Client: My target is a DUF192 domain-containing protein from Actinomyces: MSAQKDGAGNGGSPSVKTPTWAPTGAPPEVLVVDGRVTDVPLWRARKRKERNTGLLGTDGLHGALWIESCNWIHTFGMRYDIDVVYINRRGLVVAVTTAARRRLGAPRFSAHSVIEMEAGHAALAGIREGSTCRATKHD

The starting binder is this nanobody: EVQLVESGGGLVQPGGSLTLSCAASGFTFSTYLMAWYRQAPGKKRELVAYIDPLGTTYYMKSVKGRFTISRDNAKNSVYLQMNSLRAEDTAVYYCAANILYDTTLYWGQGTLVTVSS

The predicted pose of the binder on its target:
Amino acid sequence: MSAQKDGAGNGGSPSVKTPTWAPTGAPPEVLVVDGRVTDVPLWRARKRKERNTGLLGTDGLHGALWIESCNWIHTFGMRYDIDVVYINRRGLVVAVTTAARRRLGAPRFSAHSVIEMEAGHAALAGIREGSTCRATKHD
Amino acid sequence: EVQLVESGGGLVQPGGSLTLSCAASGFTFSTYLMAWYRQAPGKKRELVAYIDPLGTTYYMKSVKGRFTISRDNAKNSVYLQMNSLRAEDTAVYYCAANILYDTTLYWGQGTLVTVSS
């Protein structure tokens, strides 16, 4: 009979891979890139507190965060590097950058919103300057 | 309430210099990006220069090397030093402010700069 021993004295919080202010579970939307519906889960930050918090307090993100009414971001307090996708009012990507931690980004005054993803994941989703991005509900 | 008050506009000859100032109140100045825009008669308002909280600057191509933006966080003020002025620099100059995670710009009332003989 094997014995199972729980690890005492090594308590840590579980890794957080979803925005801390969002309801638990999968978000209701997915990312659409150049008209192609993807399987990338998409969170929306709309309220001031959500937009200011962003991905703070997370250890990564299983998906993408769309920050509304945003053209300028920072990474102070972030635990990992992110891709930052700047999008105008019509859903056109006007810039894609990778932001290292502890940096103040440059504003993009032609942008109306921003998508944040783990570094490298914008490219994996097929996002580049000139792409279009939208959100759609996931069935 | 956010207030931005420009000063220092006036009439100046081509090749001359002028310093614009913008006094800010109603927000934590050191955390805002500050900018100068200008609008010539019959034209759209255009970005001239900005300076972010860390002191990083941007200049539009036609003014780079002639204009210098600076900020003094202790005085809640941003400045635009304009040298080698040309007739095409004639415009109303506006101070603007922007904060992280917000597309809203706050605007001053403007100060007129006229470059003419």
């Amino acid at each position: 009979m094997s014995a199972q021993k729980d690890g005492a004295g090594n308590g840590g919080s579980p890794s957080v891979k979803t925005p801390t202010w969002a309801p638990t579970g999968a978000p209701p939307e997915v990312l659409v890139v150049d008209g192609r519906v993807t399987d990338v889960p998409l969170w929306r930050a709309r309220k001031r507190k959500e937009r200011n918090t962003g991905l703070l307090g997370t250890d990564g993100l299983h998906g993408a965060l769309w920050i509304e009414s945003c053209n300028w971001i920072h990474t102070f307090g972030m635990r990992y590097d992110i891709d930052v996708v700047y999008i105008n009012r019509r859903g056109l990507v006007v810039a894609v950058t990778t932001a290292a931690r502890r940096r103040l980004g440059a504003p993009r005054f032609s942008a109306h919103s921003v998508i944040e993803m783990e570094a490298g994941h914008a490219a994996l989703a097929g996002i580049r300057e000139g792409s279009t991005c939208r959100a759609t509900k996931h069935d | 309430e956010v207030q931005l008050v420009e000063s220092g506009g006036g009439l100046v000859q081509p090749g001359g210099s002028l310093t614009l100032s913008c006094a800010a109140s109603g927000f934590t100045f050191s955390t805002y990006l500050m900018a100068w825009y200008r609008q010539a008669p019959g034209k759209k308002r255009e970005l001239v220069a900005y300076i972010d909280p860390l002191g990083t600057t941007y200049y539009m191509k036609s003014v780079k090397g002639r204009f210098t933006i600076s900020r003094d966080n202790a005085k809640n003020s941003v400045y635009l030093q304009m040298n080698s002025l040309r007739a095409e620099d004639t415009a109303v100059y506006y101070c603007a402010a922007n904060i992280l995670y917000d597309t809203t710009l706050y605007w001053g009332q403007g100060t007129l700069v006229t470059v003419s003989s």

Where does it sit?

Consultant: Numbering each chain sequentially, binder CDR3 residues 100 to 103 lie along the target's Ser69 to His74, beside its helical Arg48 and Arg51. CDR1, CDR2 and a framework leucine cover the target's Leu104, Pro107 and Phe109. All structures and changes in binding here are computed, not measured.

Client: The first round takes binder glycine 55 to aspartate, leucine 100 to proline and threonine 103 to asparagine. Does it bind less well than the start?

Consultant: Yes, less well in the prediction, with no reliable pose. Proline may distort the loop where Leu100 meets target Trp72, Ile73, His74 and Leu104, but the edits can't be separated.

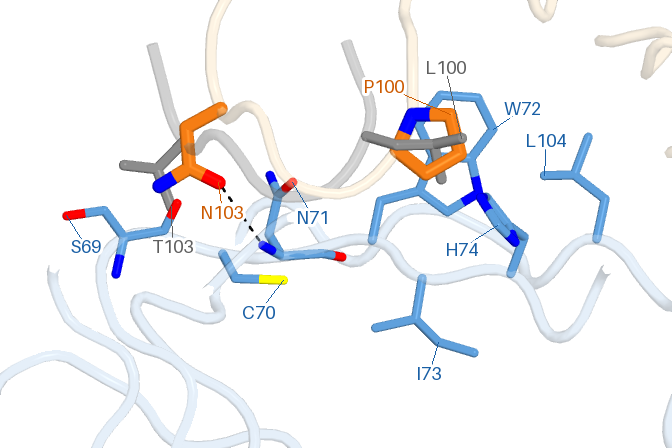
Leucine 100 to proline and threonine 103 to asparagine near target Ser69 and Trp72, with old side chains gray, new ones orange and target residues blue. In every panel, a dashed line is a polar contact in that particular model; a bond that most other predictions lack is treated as absent in the text.

Client: Tell me whether asparagine 98 to valine, leucine 100 to lysine and threonine 103 to serine leave binding better or worse.

Consultant: Far worse, as modelled, and the placement is uncertain. Lysine brings charge to a largely hydrophobic contact, one possible cost. The start remains the current lead.

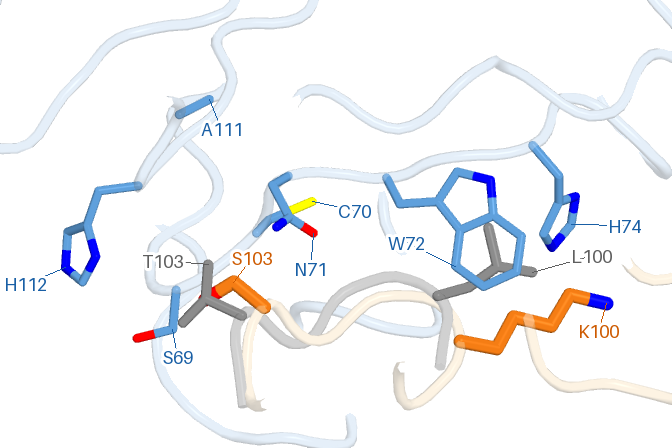
Leucine 100 to lysine and threonine 103 to serine, overlaid near target Ser69 and Trp72.

Client: Is binding preserved with threonine 31 to phenylalanine, leucine 100 to valine and threonine 103 to isoleucine?

Consultant: Preserved and improved, by prediction, so this becomes the current lead. The shorter Val100 keeps target Trp72, Ile73 and His74 but releases Leu104. Ile103 retains the backbone hydrogen bond to target Ser69 and loses Cys70, while Phe31 makes no lasting contact. These contacts don't explain the gain.

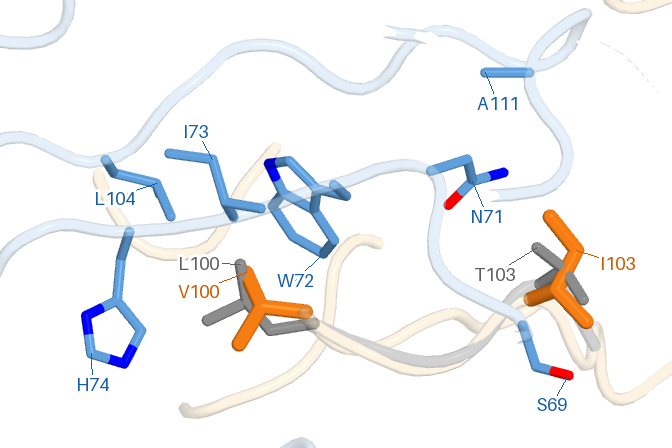
Leucine 100 to valine and threonine 103 to isoleucine near target Ser69 and Trp72.

Client: Would isoleucine 103 to serine bind less well?

Consultant: No, it is expected to bind better, and it carries forward. Where isoleucine only rests against target His112, the small hydroxyl hydrogen-bonds to it, suggesting a polar group suits this spot. Binder Asn98 also gains a hydrogen bond to target Asn71, and both it and binder Leu105 now meet target Phe109.

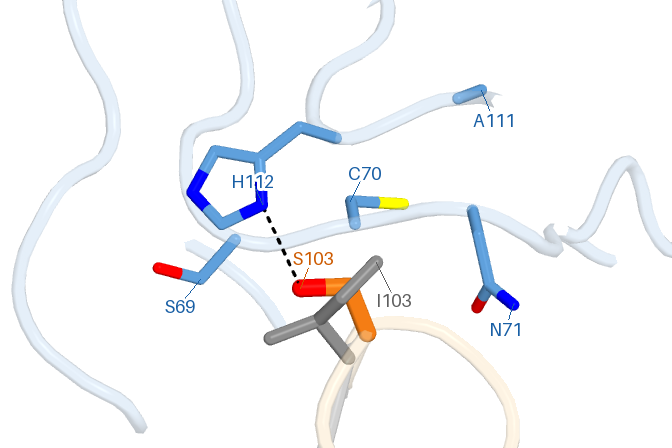
Isoleucine 103 to serine near target Ser69 and His112.

Client: Does the variant with tyrosine 50 to glutamate, leucine 54 to tyrosine and tyrosine 101 to phenylalanine bind less well?

Consultant: Yes, predicted binding is far weaker, without a dependable pose. Binder Tyr50 lies against target Pro107 and Phe109, nonpolar partners that probably suit glutamate poorly, though the other edits may contribute.

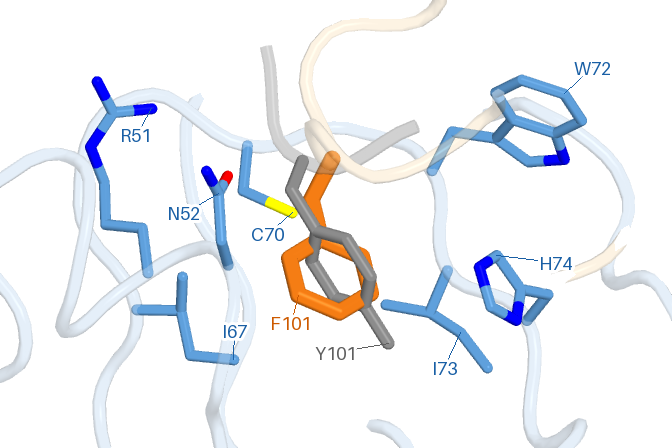
Tyrosine 101 to phenylalanine near target Arg51 and His74.

Client: Is binding better or worse with asparagine 98 to glutamine, tyrosine 101 to phenylalanine and serine 103 to aspartate?

Consultant: Better, as computed, and all three enter the current lead. The longer Gln98 keeps the bond to target Asn71 and trades Phe109 for Trp72. Phe101 loses tyrosine's hydrogen bond to the target's His74 backbone but stays nestled among Arg51, Ile67, Cys70, Ile73 and His74, and its backbone gains a bond to Arg48. Asp103 still bonds to target His112. Binder Val100 and Leu105 release target Ile73 and Phe109, respectively. No single edit can take the credit.

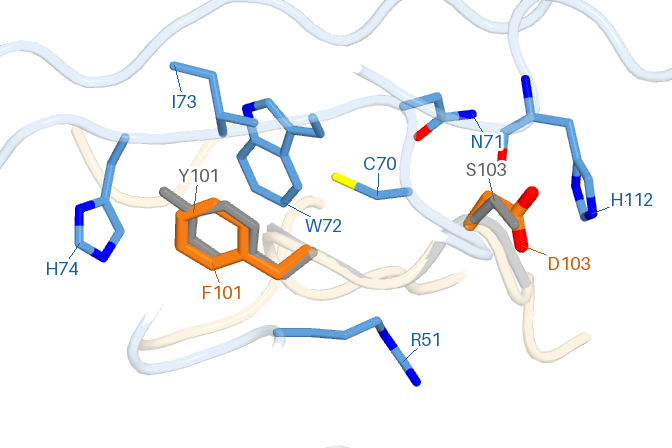
Tyrosine 101 to phenylalanine and serine 103 to aspartate near target His74 and His112.

Client: Is binding preserved with aspartate 52 to alanine?

Consultant: No, predicted binding falls sharply, and no clear pose emerges. Binder Asp52 only leans on target Leu104, which hardly explains so much; perhaps it also shapes CDR2.

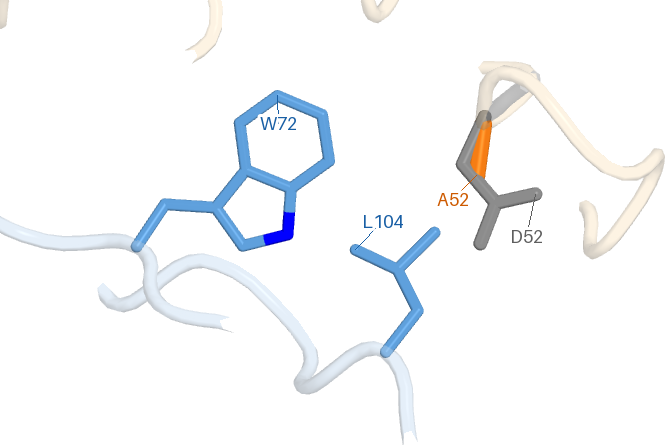
Aspartate 52 to alanine, overlaid near target Trp72 and Leu104.

Client: Would valine 100 to proline, phenylalanine 101 to tyrosine and aspartate 103 to serine weaken binding?

Consultant: Yes, the prediction is weaker. Pro100 keeps valine's partners. Tyr101 regains the bond to target His74 but loses its backbone bond to Arg51, and Ser103 here misses target His112. Those losses may outweigh the gains.

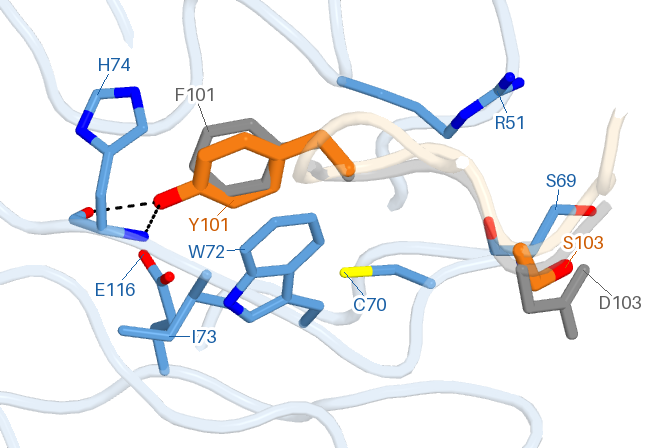
Phenylalanine 101 to tyrosine and aspartate 103 to serine near target Ser69 and His74.

Client: Does the variant with leucine 54 to isoleucine, valine 100 to isoleucine and phenylalanine 101 to leucine bind less well?

Consultant: Yes, far less well as modelled, with its position unresolved. All three stay hydrophobic, so shape probably matters. Leucine may not fill the ring's space between target Arg51, Ile67 and Ile73.

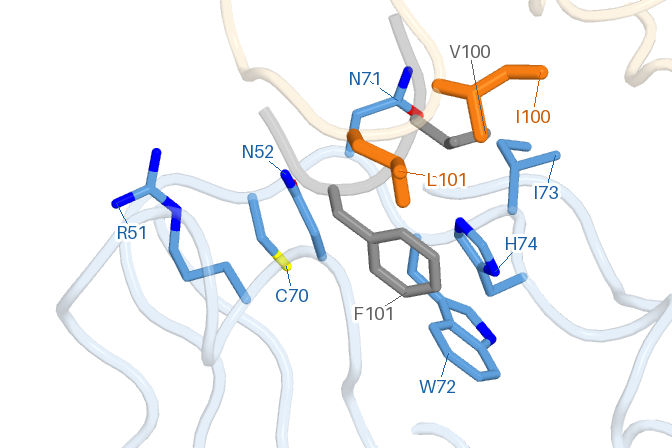
Valine 100 to isoleucine and phenylalanine 101 to leucine near target Arg51 and Ile73.

Client: Tell me whether leucine 54 to histidine, phenylalanine 101 to tyrosine and aspartate 102 to glycine help or hurt.

Consultant: They hurt predicted binding badly, leaving no trustworthy pose. Binder Asp102 forms salt bridges with target Arg48 and Arg51, which glycine cannot do. Histidine also makes the contact with target Leu104 more polar. Either could matter.

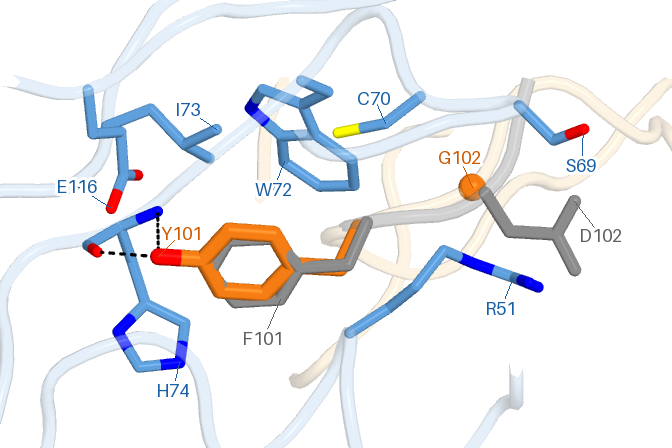
Phenylalanine 101 to tyrosine and aspartate 102 to glycine near target Arg51 and His74.

Client: Is binding preserved with valine 100 to leucine alone?

Consultant: No, it is predicted to drop greatly. Yet leucine adds contacts with target Ile73 and Leu104, plus a backbone bond to Arg48. The contacts don't account for the loss; the longer side chain might strain this version of the loop.

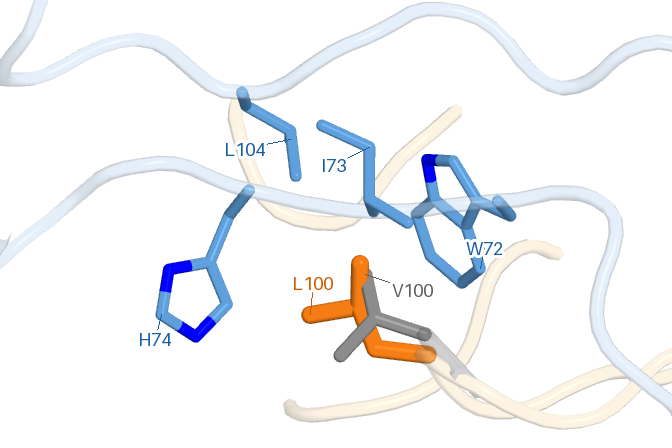
Valine 100 to leucine near target Trp72, Ile73, His74 and Leu104.

Client: Would isoleucine 99 to tyrosine bind less well?

Consultant: Yes, much less well by prediction, with no settled placement. Binder Ile99 only grazes target Trp72, so its role may be to support the loop, which a bulky ring could disturb.

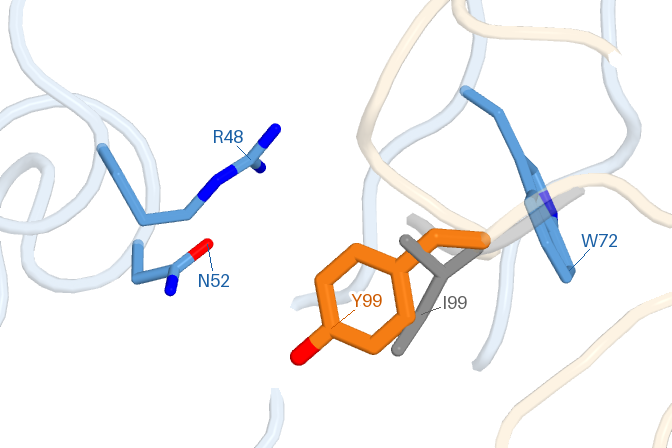
Isoleucine 99 to tyrosine, overlaid near target Arg48 and Trp72.

Client: Do glutamine 98 to isoleucine, valine 100 to asparagine and aspartate 103 to threonine weaken binding?

Consultant: Yes, computed binding is far poorer and the pose doubtful. Isoleucine's side chain cannot replace glutamine's hydrogen bond to target Asn71, and asparagine puts a polar group where valine meets target Trp72. Both are plausible costs.

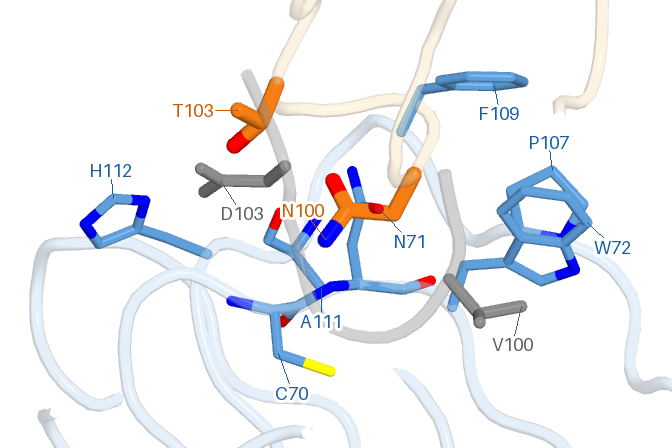
Valine 100 to asparagine and aspartate 103 to threonine, overlaid near target Trp72 and His112.

Client: Better or worse with leucine 33 to phenylalanine, isoleucine 99 to tyrosine and aspartate 103 to serine?

Consultant: Far worse in the prediction, with no reliable fit. Tyr99 is damaging alone, so this round says little about a larger residue 33 against target Trp72 and Pro107.

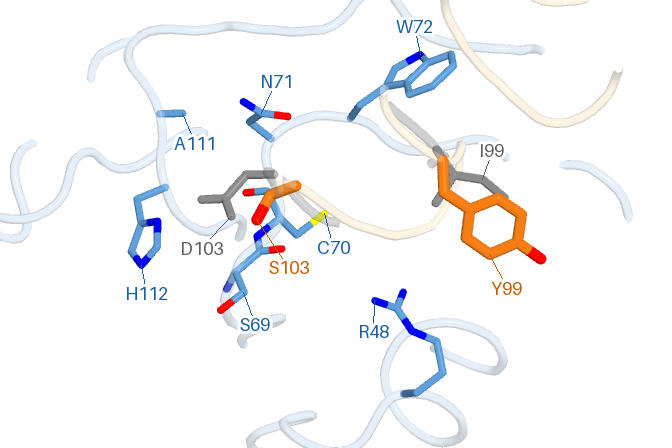
Isoleucine 99 to tyrosine and aspartate 103 to serine, overlaid near target Trp72 and His112.

Client: Is binding preserved with tyrosine 50 to tryptophan, glutamine 98 to asparagine and aspartate 102 to glutamate?

Consultant: No, modelled binding is greatly reduced and the arrangement unclear. Glutamate keeps the charge but may overshoot the target's arginines, while tryptophan may crowd its Pro107 and Phe109.

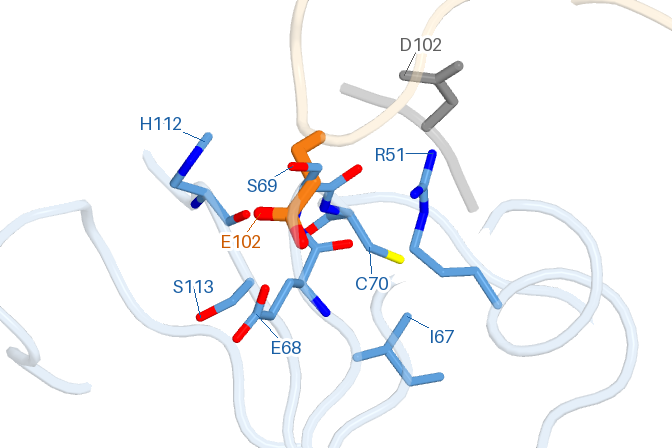
Aspartate 102 to glutamate, overlaid near target Arg51 and Ser69.

Client: Would aspartate 102 to asparagine bind less well?

Consultant: Yes, it is expected to bind far less well, and it finds no convincing pose. Asparagine is about the same size but neutral, which points to the salt bridges with target Arg48 and Arg51 as important.

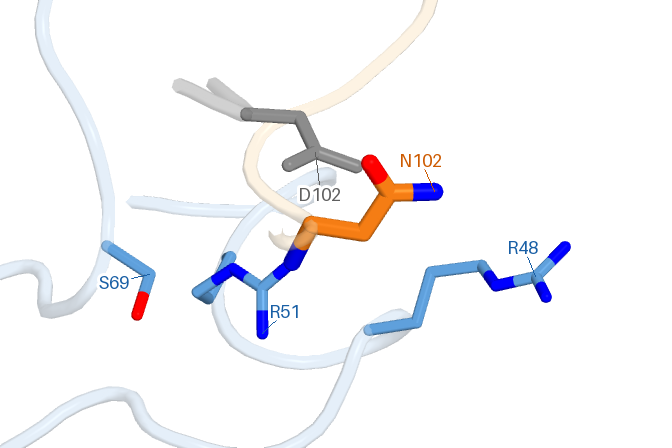
Aspartate 102 to asparagine near target Arg48 and Arg51.

Client: Does the variant with isoleucine 99 to glycine, phenylalanine 101 to tyrosine and aspartate 103 to asparagine bind less well?

Consultant: Yes, far less well as computed. Tyr101 keeps the ring's contacts and bonds to target His74, but loses the backbone bonds to both target arginines. Asn103 now bonds to the backbone of target His112. Gly99 still brushes target Trp72, though its flexibility may loosen the loop.

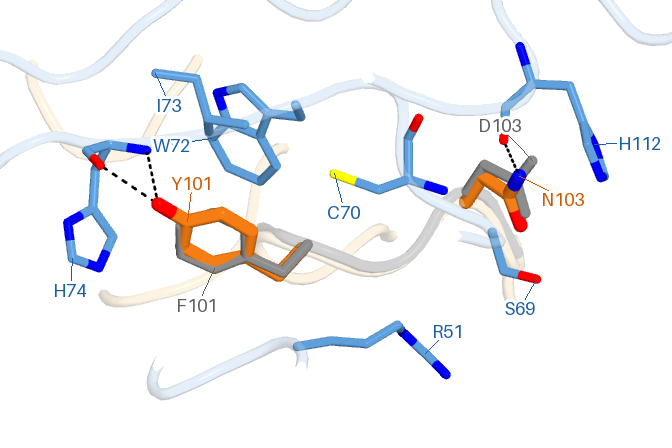
Phenylalanine 101 to tyrosine and aspartate 103 to asparagine near target His74 and His112.

Client: Tell me whether aspartate 52 to phenylalanine, valine 100 to leucine and aspartate 103 to histidine leave binding better or worse.

Consultant: Far worse by prediction, with the pose undetermined. Leu100 and the loss of Asp52 are each costly in earlier rounds, so histidine's fit beside target His112 can't be judged.

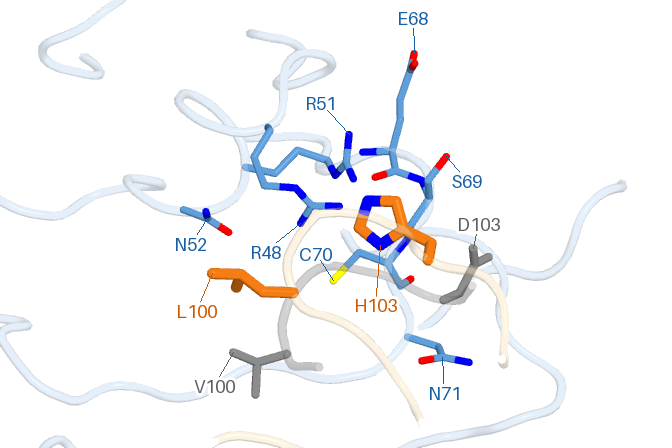
Valine 100 to leucine and aspartate 103 to histidine, overlaid near target Arg51 and Ser69.

Client: Which design is best overall?

Consultant: The one from round six, predicted to bind far better than the start: EVQLVESGGGLVQPGGSLTLSCAASGFTFSFYLMAWYRQAPGKKRELVAYIDPLGTTYYMKSVKGRFTISRDNAKNSVYLQMNSLRAEDTAVYYCAAQIVFDDTLYWGQGTLVTVSS

It carries Phe31, Gln98, Val100, Phe101 and Asp103, and its interface is modelled with confidence.

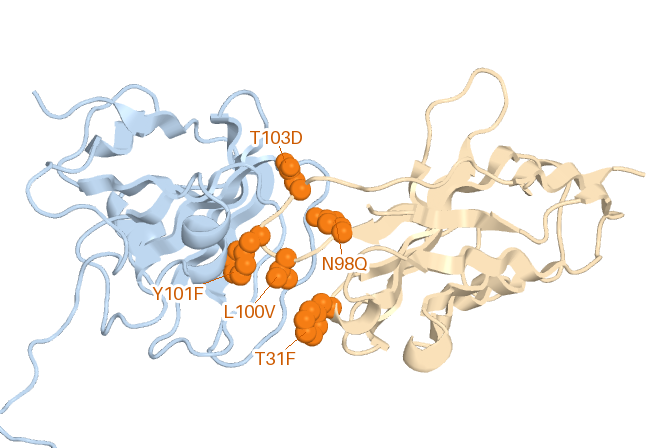
The whole final complex, with the target pale blue, the binder pale orange and side chains that differ from the start as orange spheres.

Client: What does this target want from a binder?

Consultant: The predictions favor a CDR3 that pairs its backbone with target Ser69 and Trp72. On the binder, that goes with compact valine at 100, an aromatic ring at 101, aspartate at 102 facing the two arginines, and a small hydrogen-bonding residue at 103 for target His112. Gln98, Phe101 and Asp103 are supported only as a set.

They also favor keeping binder Asp52 and Ile99 despite their sparse contacts, and leaving binder Leu33, Leu47, Tyr50, Pro53 and Leu54 over the target's hydrophobic patch, though none of those five is tested alone. They argue against neutralizing 102, lengthening valine 100 to leucine or putting tyrosine at 99, and more tentatively against placing charge on the hydrophobic contacts.